Researcher: The target is the HTH domain of the Yersinia pestis transcriptional activator RhaS: YQLLDWLQNNYSEAVEWPELADRFALPLRTLHRQLKNKTGMTPQRYLTRLHLLQARHQLCYSDNSVTDIAYLCGFGDSNHFSTLFKREFSQSPRDLRSQ

The starting minibinder has 69 residues: MSERLRKLKNLASQLARVYGSQRRQVRKAIREGASEEEIAFHARILIWVGRRHKRVLRKIRELEAEEAQ

In silico complex, binder last:
Amino acid sequence: YQLLDWLQNNYSEAVEWPELADRFALPLRTLHRQLKNKTGMTPQRYLTRLHLLQARHQLCYSDNSVTDIAYLCGFGDSNHFSTLFKREFSQSPRDLRSQ
Amino acid sequence: MSERLRKLKNLASQLARVYGSQRRQVRKAIREGASEEEIAFHARILIWVGRRHKRVLRKIRELEAEEAQ
């Protein structure tokens, strides 16, 4: 049950799901099921959401550009980041920053 | 294959650039007397970007080795 706490503090690393399952002494299917039950989303979707929350904080509290924040938060390009961000928060990164 | 390699090399270049930018953000926070929590937030991002950059560079080397066979 400390799996979510670990992810919230370590999510920016390349997460190796089988190794994480071993760390918590869980079968991989059980890890996936527990994450889905507790978060309502797949493990990868949950990980992406953690990165988007970090990006949202940077938009509010840093001088980094939207393009730079995309890379700083683990996205491969700023267009993909902006699409995912808007889907998640119903507002583009640029619009959020201009508020 | 060469498109994938080109995209990875571009990503590596962008990660190197934003690493420098984030290092400046950390130094700015320290210079301005930001809280330990705020400094740690920026420093964590700097560490993560550095590790991701190294991982992308490793993947580039692996892909170049595969294409050279």

Where do they meet?

Modeller: Binder helix 1 lies along target D68, Y71 and L72 and the S62–N64 loop. Helix 2 covers target Q54, H57 and Q58 and reaches the loops around E13 and G74. Every structure and binding verdict here comes from computation, not experiment.

Researcher: How does V18K in helix 1 fare?

Modeller: It underperforms the start badly in silico. Binder V18 sits against target D68, Y71 and L72, but with lysine no reliable binding mode emerges. A long, charged side chain probably cannot fit there.

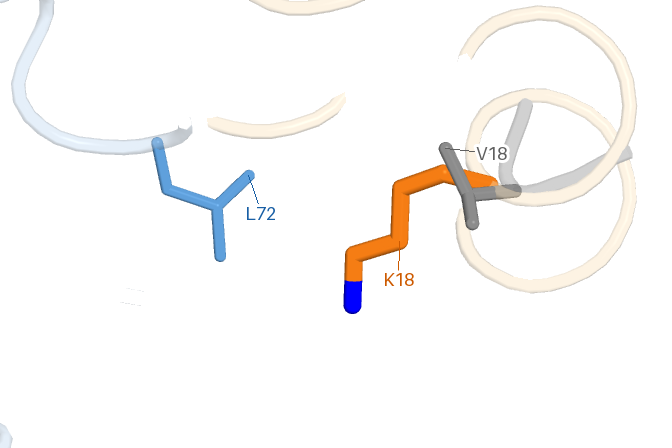
V18K beside target L72, with the old binder overlaid on the new pose, the old side chain gray, the new orange and the target blue. Here and below, any dashes link polar atoms that lie close in one sampled model; a bond that most other predictions lack is treated as absent in the text.

Researcher: And W48F, in helix 2?

Modeller: It comes out behind in the prediction. Tryptophan touches target Y11, S12 and Q54 and hydrogen-bonds to S12. Phenylalanine touches S12 and E13 without that bond, and binder Q25 loses target S62 and D63. Which loss matters is unclear.

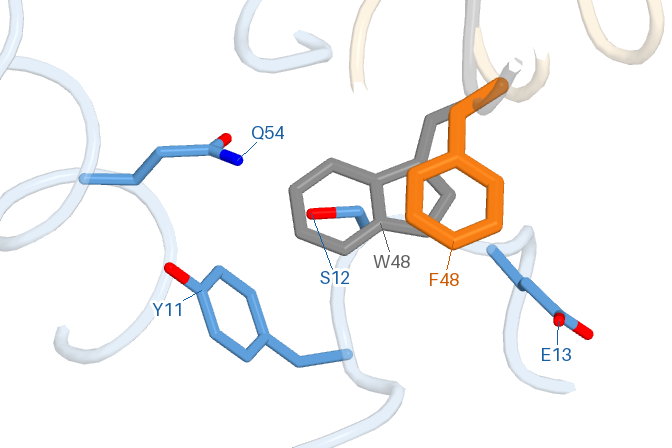
W48F with target Y11, S12, E13 and Q54.

Researcher: What about F41R/R51N, both in helix 2?

Modeller: The prediction is about level, so the start remains the incumbent. Binder residue 41 keeps target H57 and trades Q54 and Q58 for Y61, while residue 51 loses its salt bridge to target E13. The binder shifts, and new helix 1 contacts may offset the losses.

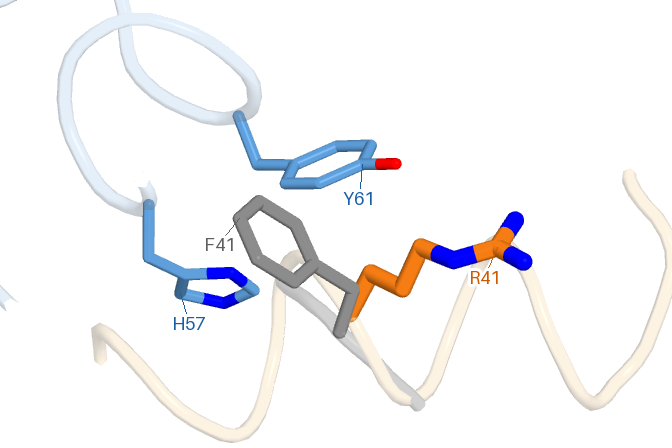
F41R with target H57 and Y61, the old binder overlaid on the new pose.

Researcher: What does L15F/Q25H do in helix 1?

Modeller: It falls far behind in the prediction, with no dependable placement. Binder L15 only grazes target Y71, while Q25 rests on target S62 and hydrogen-bonds to the D63 backbone. Either new ring could be responsible.

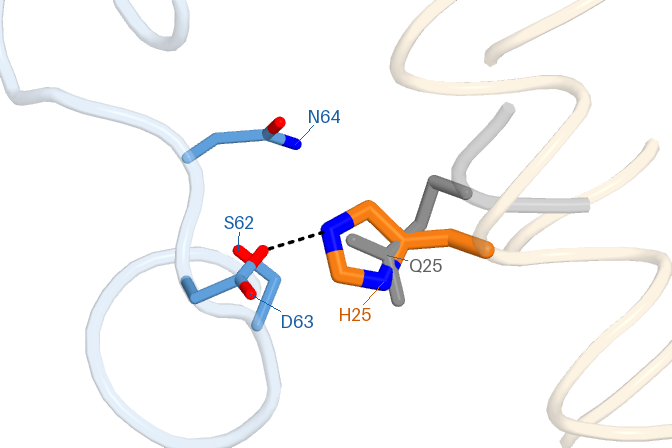
Q25H with target S62, D63 and N64.

Researcher: And V18A?

Modeller: It outperforms the start in silico and becomes the incumbent. Alanine keeps target D68 and L72 but releases Y71. Hydrogen bonds appear from binder S21 to target N64 and binder Q22 to target Q58, suggesting that a smaller side chain lets helix 1 settle better.

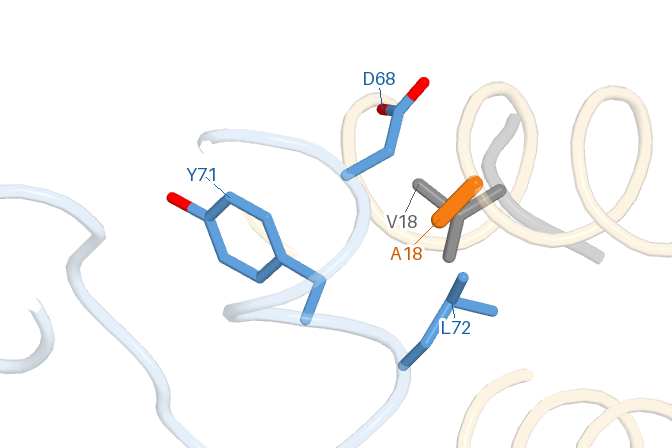
V18A with target D68, Y71 and L72.

Researcher: What about Q14V, one helical turn earlier?

Modeller: This variant underperforms heavily in silico. Valine contacts target Y71 as glutamine does, but binder A18 loses target D68, and binder S21 its bond to target N64. Branching near the backbone may disturb how the helix sits.

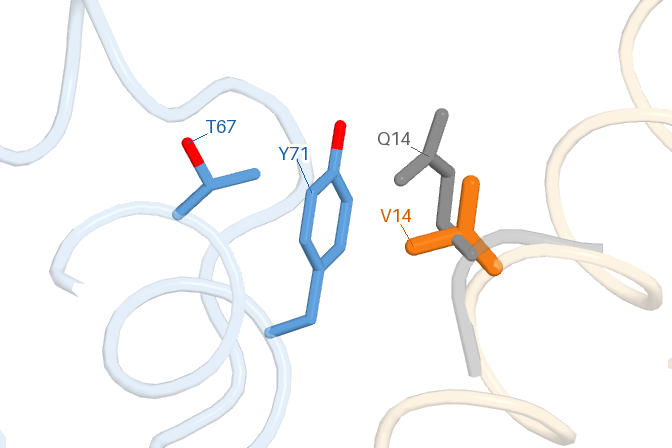
Q14V with target T67 and Y71.

Researcher: And Q14N/E38L, one mutation in each helix?

Modeller: The pair comes out ahead in the prediction and joins V18A in the incumbent. Asparagine adds a hydrogen bond to target Y71. Leucine lies against target Y61, which glutamate only brushes, and binder H42 gains target S62 and the Y61 backbone. Neither mutation can be credited alone.

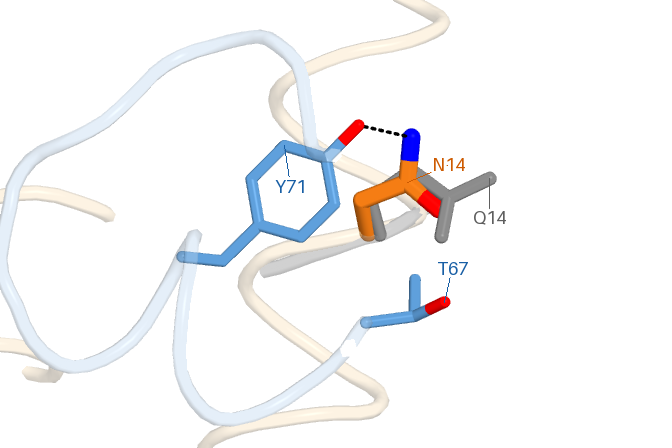
Q14N with target T67 and Y71.

Researcher: How does Q25R compare?

Modeller: It lands far behind in the prediction. Arginine keeps target S62 and replaces the backbone hydrogen bond to D63 with a salt bridge. Binder S21 switches from target N64 to D68, and binder H42 leaves target S62. This loop may need precise geometry more than added charge.

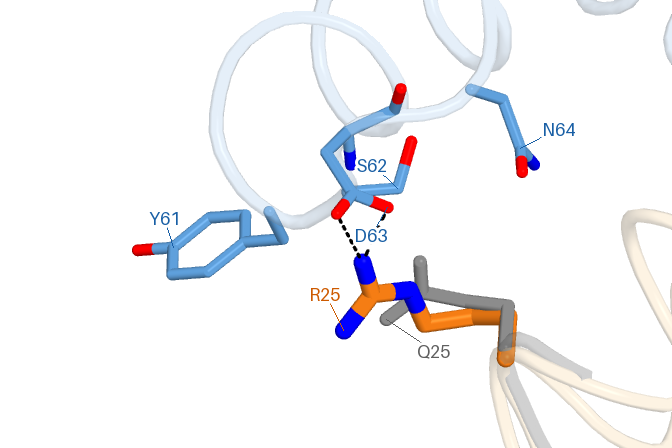
Q25R with target Y61, S62, D63 and N64.

Researcher: What happens with L15W?

Modeller: In silico, it underperforms by a wide margin. Tryptophan makes fuller contact with target Y71, but binder L11 loses that ring and binder A18 loses target D68. The bulky indole seems to displace its neighbours.

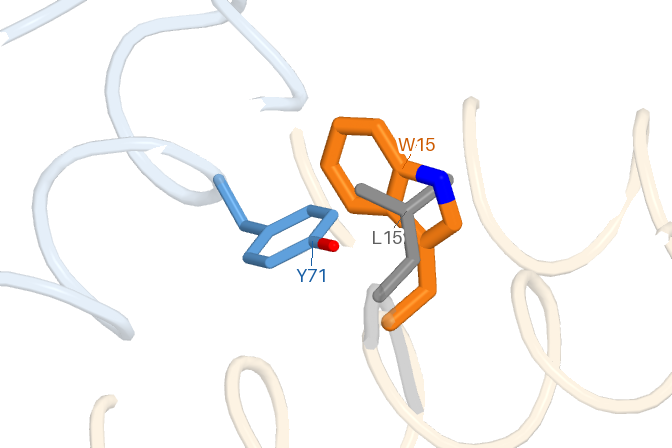
L15W with target Y71.

Researcher: And Q25T/V49F, across both helices?

Modeller: It comes out slightly behind in the prediction. Threonine bonds to target N64 instead of holding S62 and D63. Phenylalanine keeps valine's contact with target L72 and adds Y71. Their separate effects are unresolved.

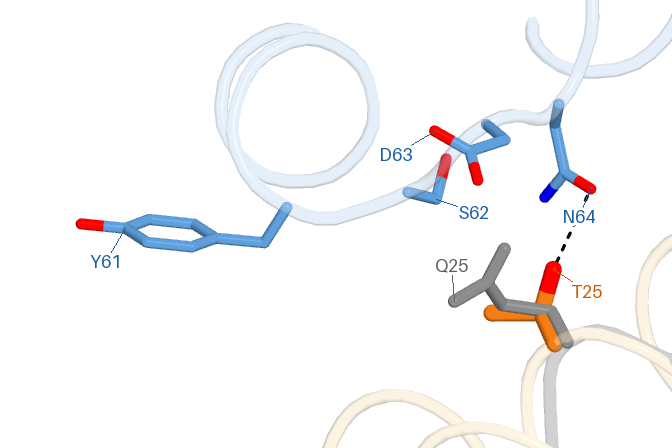
Q25T with target Y61, S62, D63 and N64.

Researcher: What about R52E in helix 2?

Modeller: It underperforms the incumbent in silico. Arginine lies against target G74 and hydrogen-bonds to the Y71 backbone. Glutamate finds no lasting partner, plausibly because it cannot donate that bond. Salt bridges from binder R17 and K28 to target D68 and D63 also disappear.

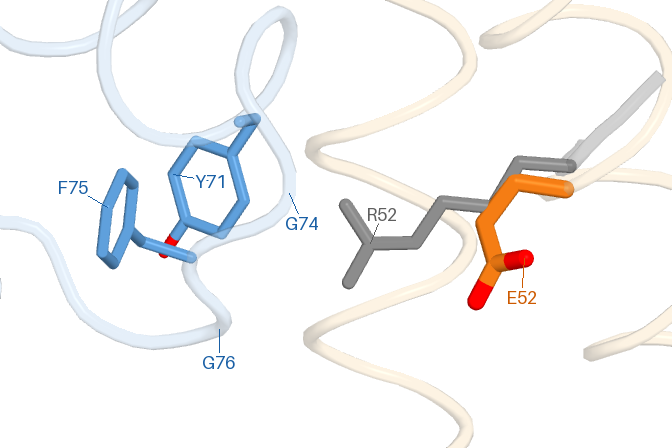
R52E with target Y71, G74, F75 and G76.

Researcher: And Q22D in helix 1?

Modeller: The prediction puts it far behind. Like glutamine, aspartate bonds to target Q58 and N64 and touches L72, so its own contacts don't explain this. Binder H42 loses target Y61 and S62, and binder I45 loses target Q54. Perhaps the shorter, charged side chain unsettles helix 2.

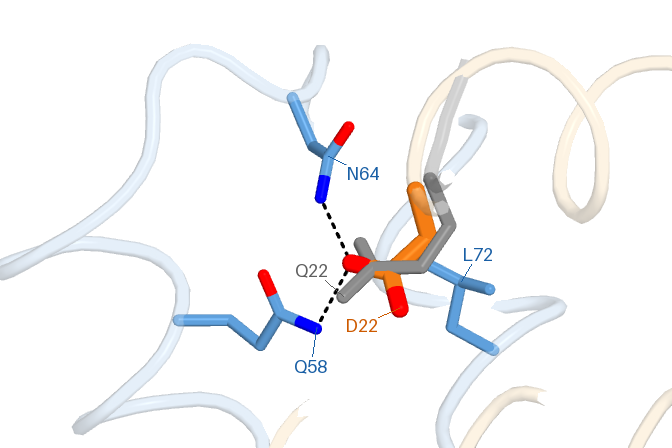
Q22D with target Q58, N64 and L72.

Researcher: How does F41Y fare?

Modeller: It underperforms slightly in silico. Phenylalanine spans target Q54, H57 and Q58, whereas tyrosine holds only H57, adding a hydrogen bond to it. That bond may not quite repay the lost packing.

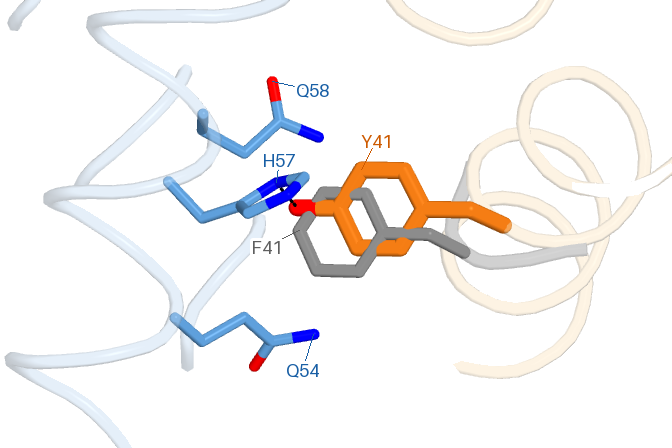
F41Y with target Q54, H57 and Q58.

Researcher: And Q22L/R52W?

Modeller: This variant ends up far behind in the prediction, without a credible docked arrangement. Leucine cannot make glutamine's hydrogen bonds to target Q58 and N64, and tryptophan replaces the arginine that reaches the target Y71 backbone. Either or both could matter.

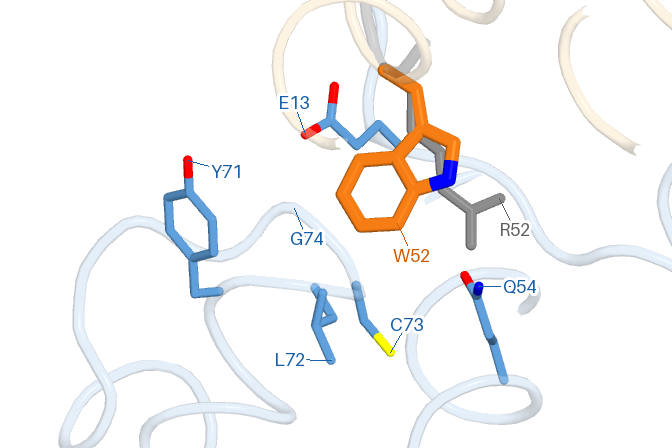
R52W with target E13, Q54, Y71, L72, C73 and G74, the old binder overlaid on the new pose.

Researcher: What does W48Y do?

Modeller: It roughly ties in silico, and the incumbent stays. In this background tryptophan touches only target S12. Tyrosine adds target H51, L72, C73 and G74, yet the wider contact brings no predicted advantage.

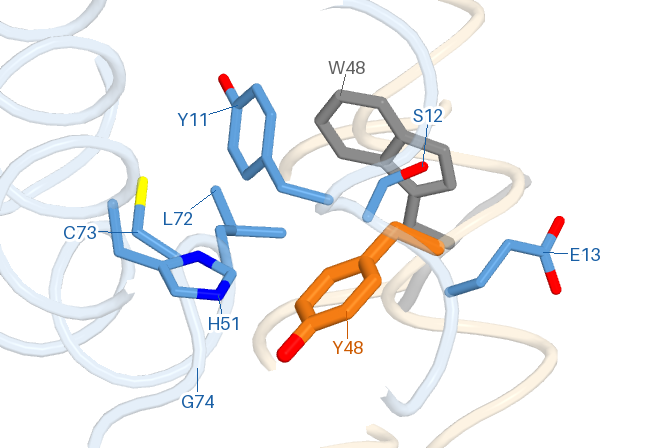
W48Y with target Y11, S12, E13, H51, L72, C73 and G74.

Researcher: And W48A?

Modeller: It outperforms the incumbent in silico and is kept. Alanine touches target S12 just as tryptophan does, so the contacts leave the gain unexplained. With phenylalanine behind earlier and tyrosine level, a ring here appears dispensable.

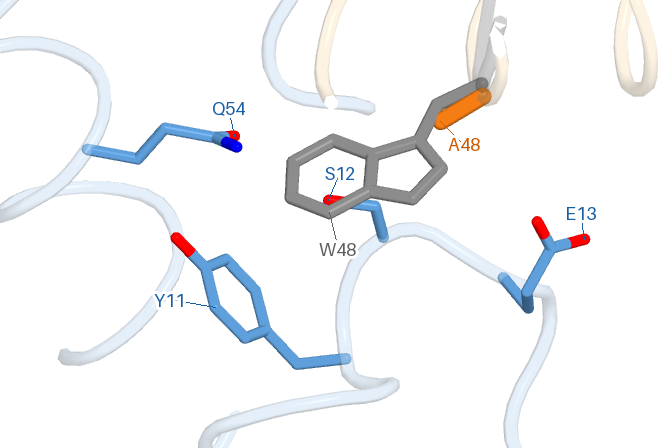
W48A with target Y11, S12, E13 and Q54.

Researcher: Which design is best overall?

Modeller: Q14N/V18A/E38L/W48A comes out far ahead of the start in the prediction, with a confidently modelled interface. Its sequence is: MSERLRKLKNLASNLARAYGSQRRQVRKAIREGASEELIAFHARILIAVGRRHKRVLRKIRELEAEEAQ

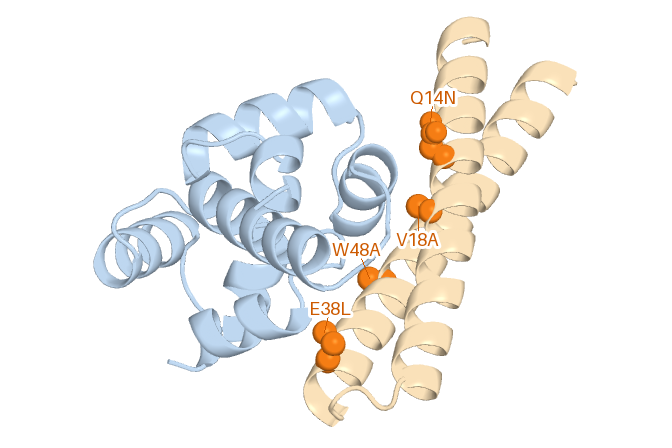
The final complex, with the target pale blue, the binder pale orange and the Q14N/V18A/E38L/W48A side chains as orange spheres.

Researcher: What does this target want from a binder?

Modeller: On helix 1, the predictions favor a small A18 against target D68 and L72, with L11, N14 and L15 around target Y71. Neutral hydrogen-bonding side chains at binder S21, Q22 and Q25 suit target Q58 and the S62–N64 loop, flanked by binder R17 and K28 pairing with target D68 and D63.

On helix 2, they favor hydrophobic L38, F41, I45 and V49 across target Y61, H57, Q54, Q58 and L72, although binder L38 and N14 are supported only as a pair. Binder H42 bonds to target Q58 and the Y61 backbone, and alanine suffices at binder position 48. Binder R52 reaches the target Y71 backbone, while binder R51 and R55 pair with target E13.

The predictions disfavor lysine at binder position 18, valine at 14, tryptophan at 15, aspartate at 22, arginine at 25 and glutamate at 52. They give little reason to add bulk or a salt bridge when neighbouring contacts are lost in exchange.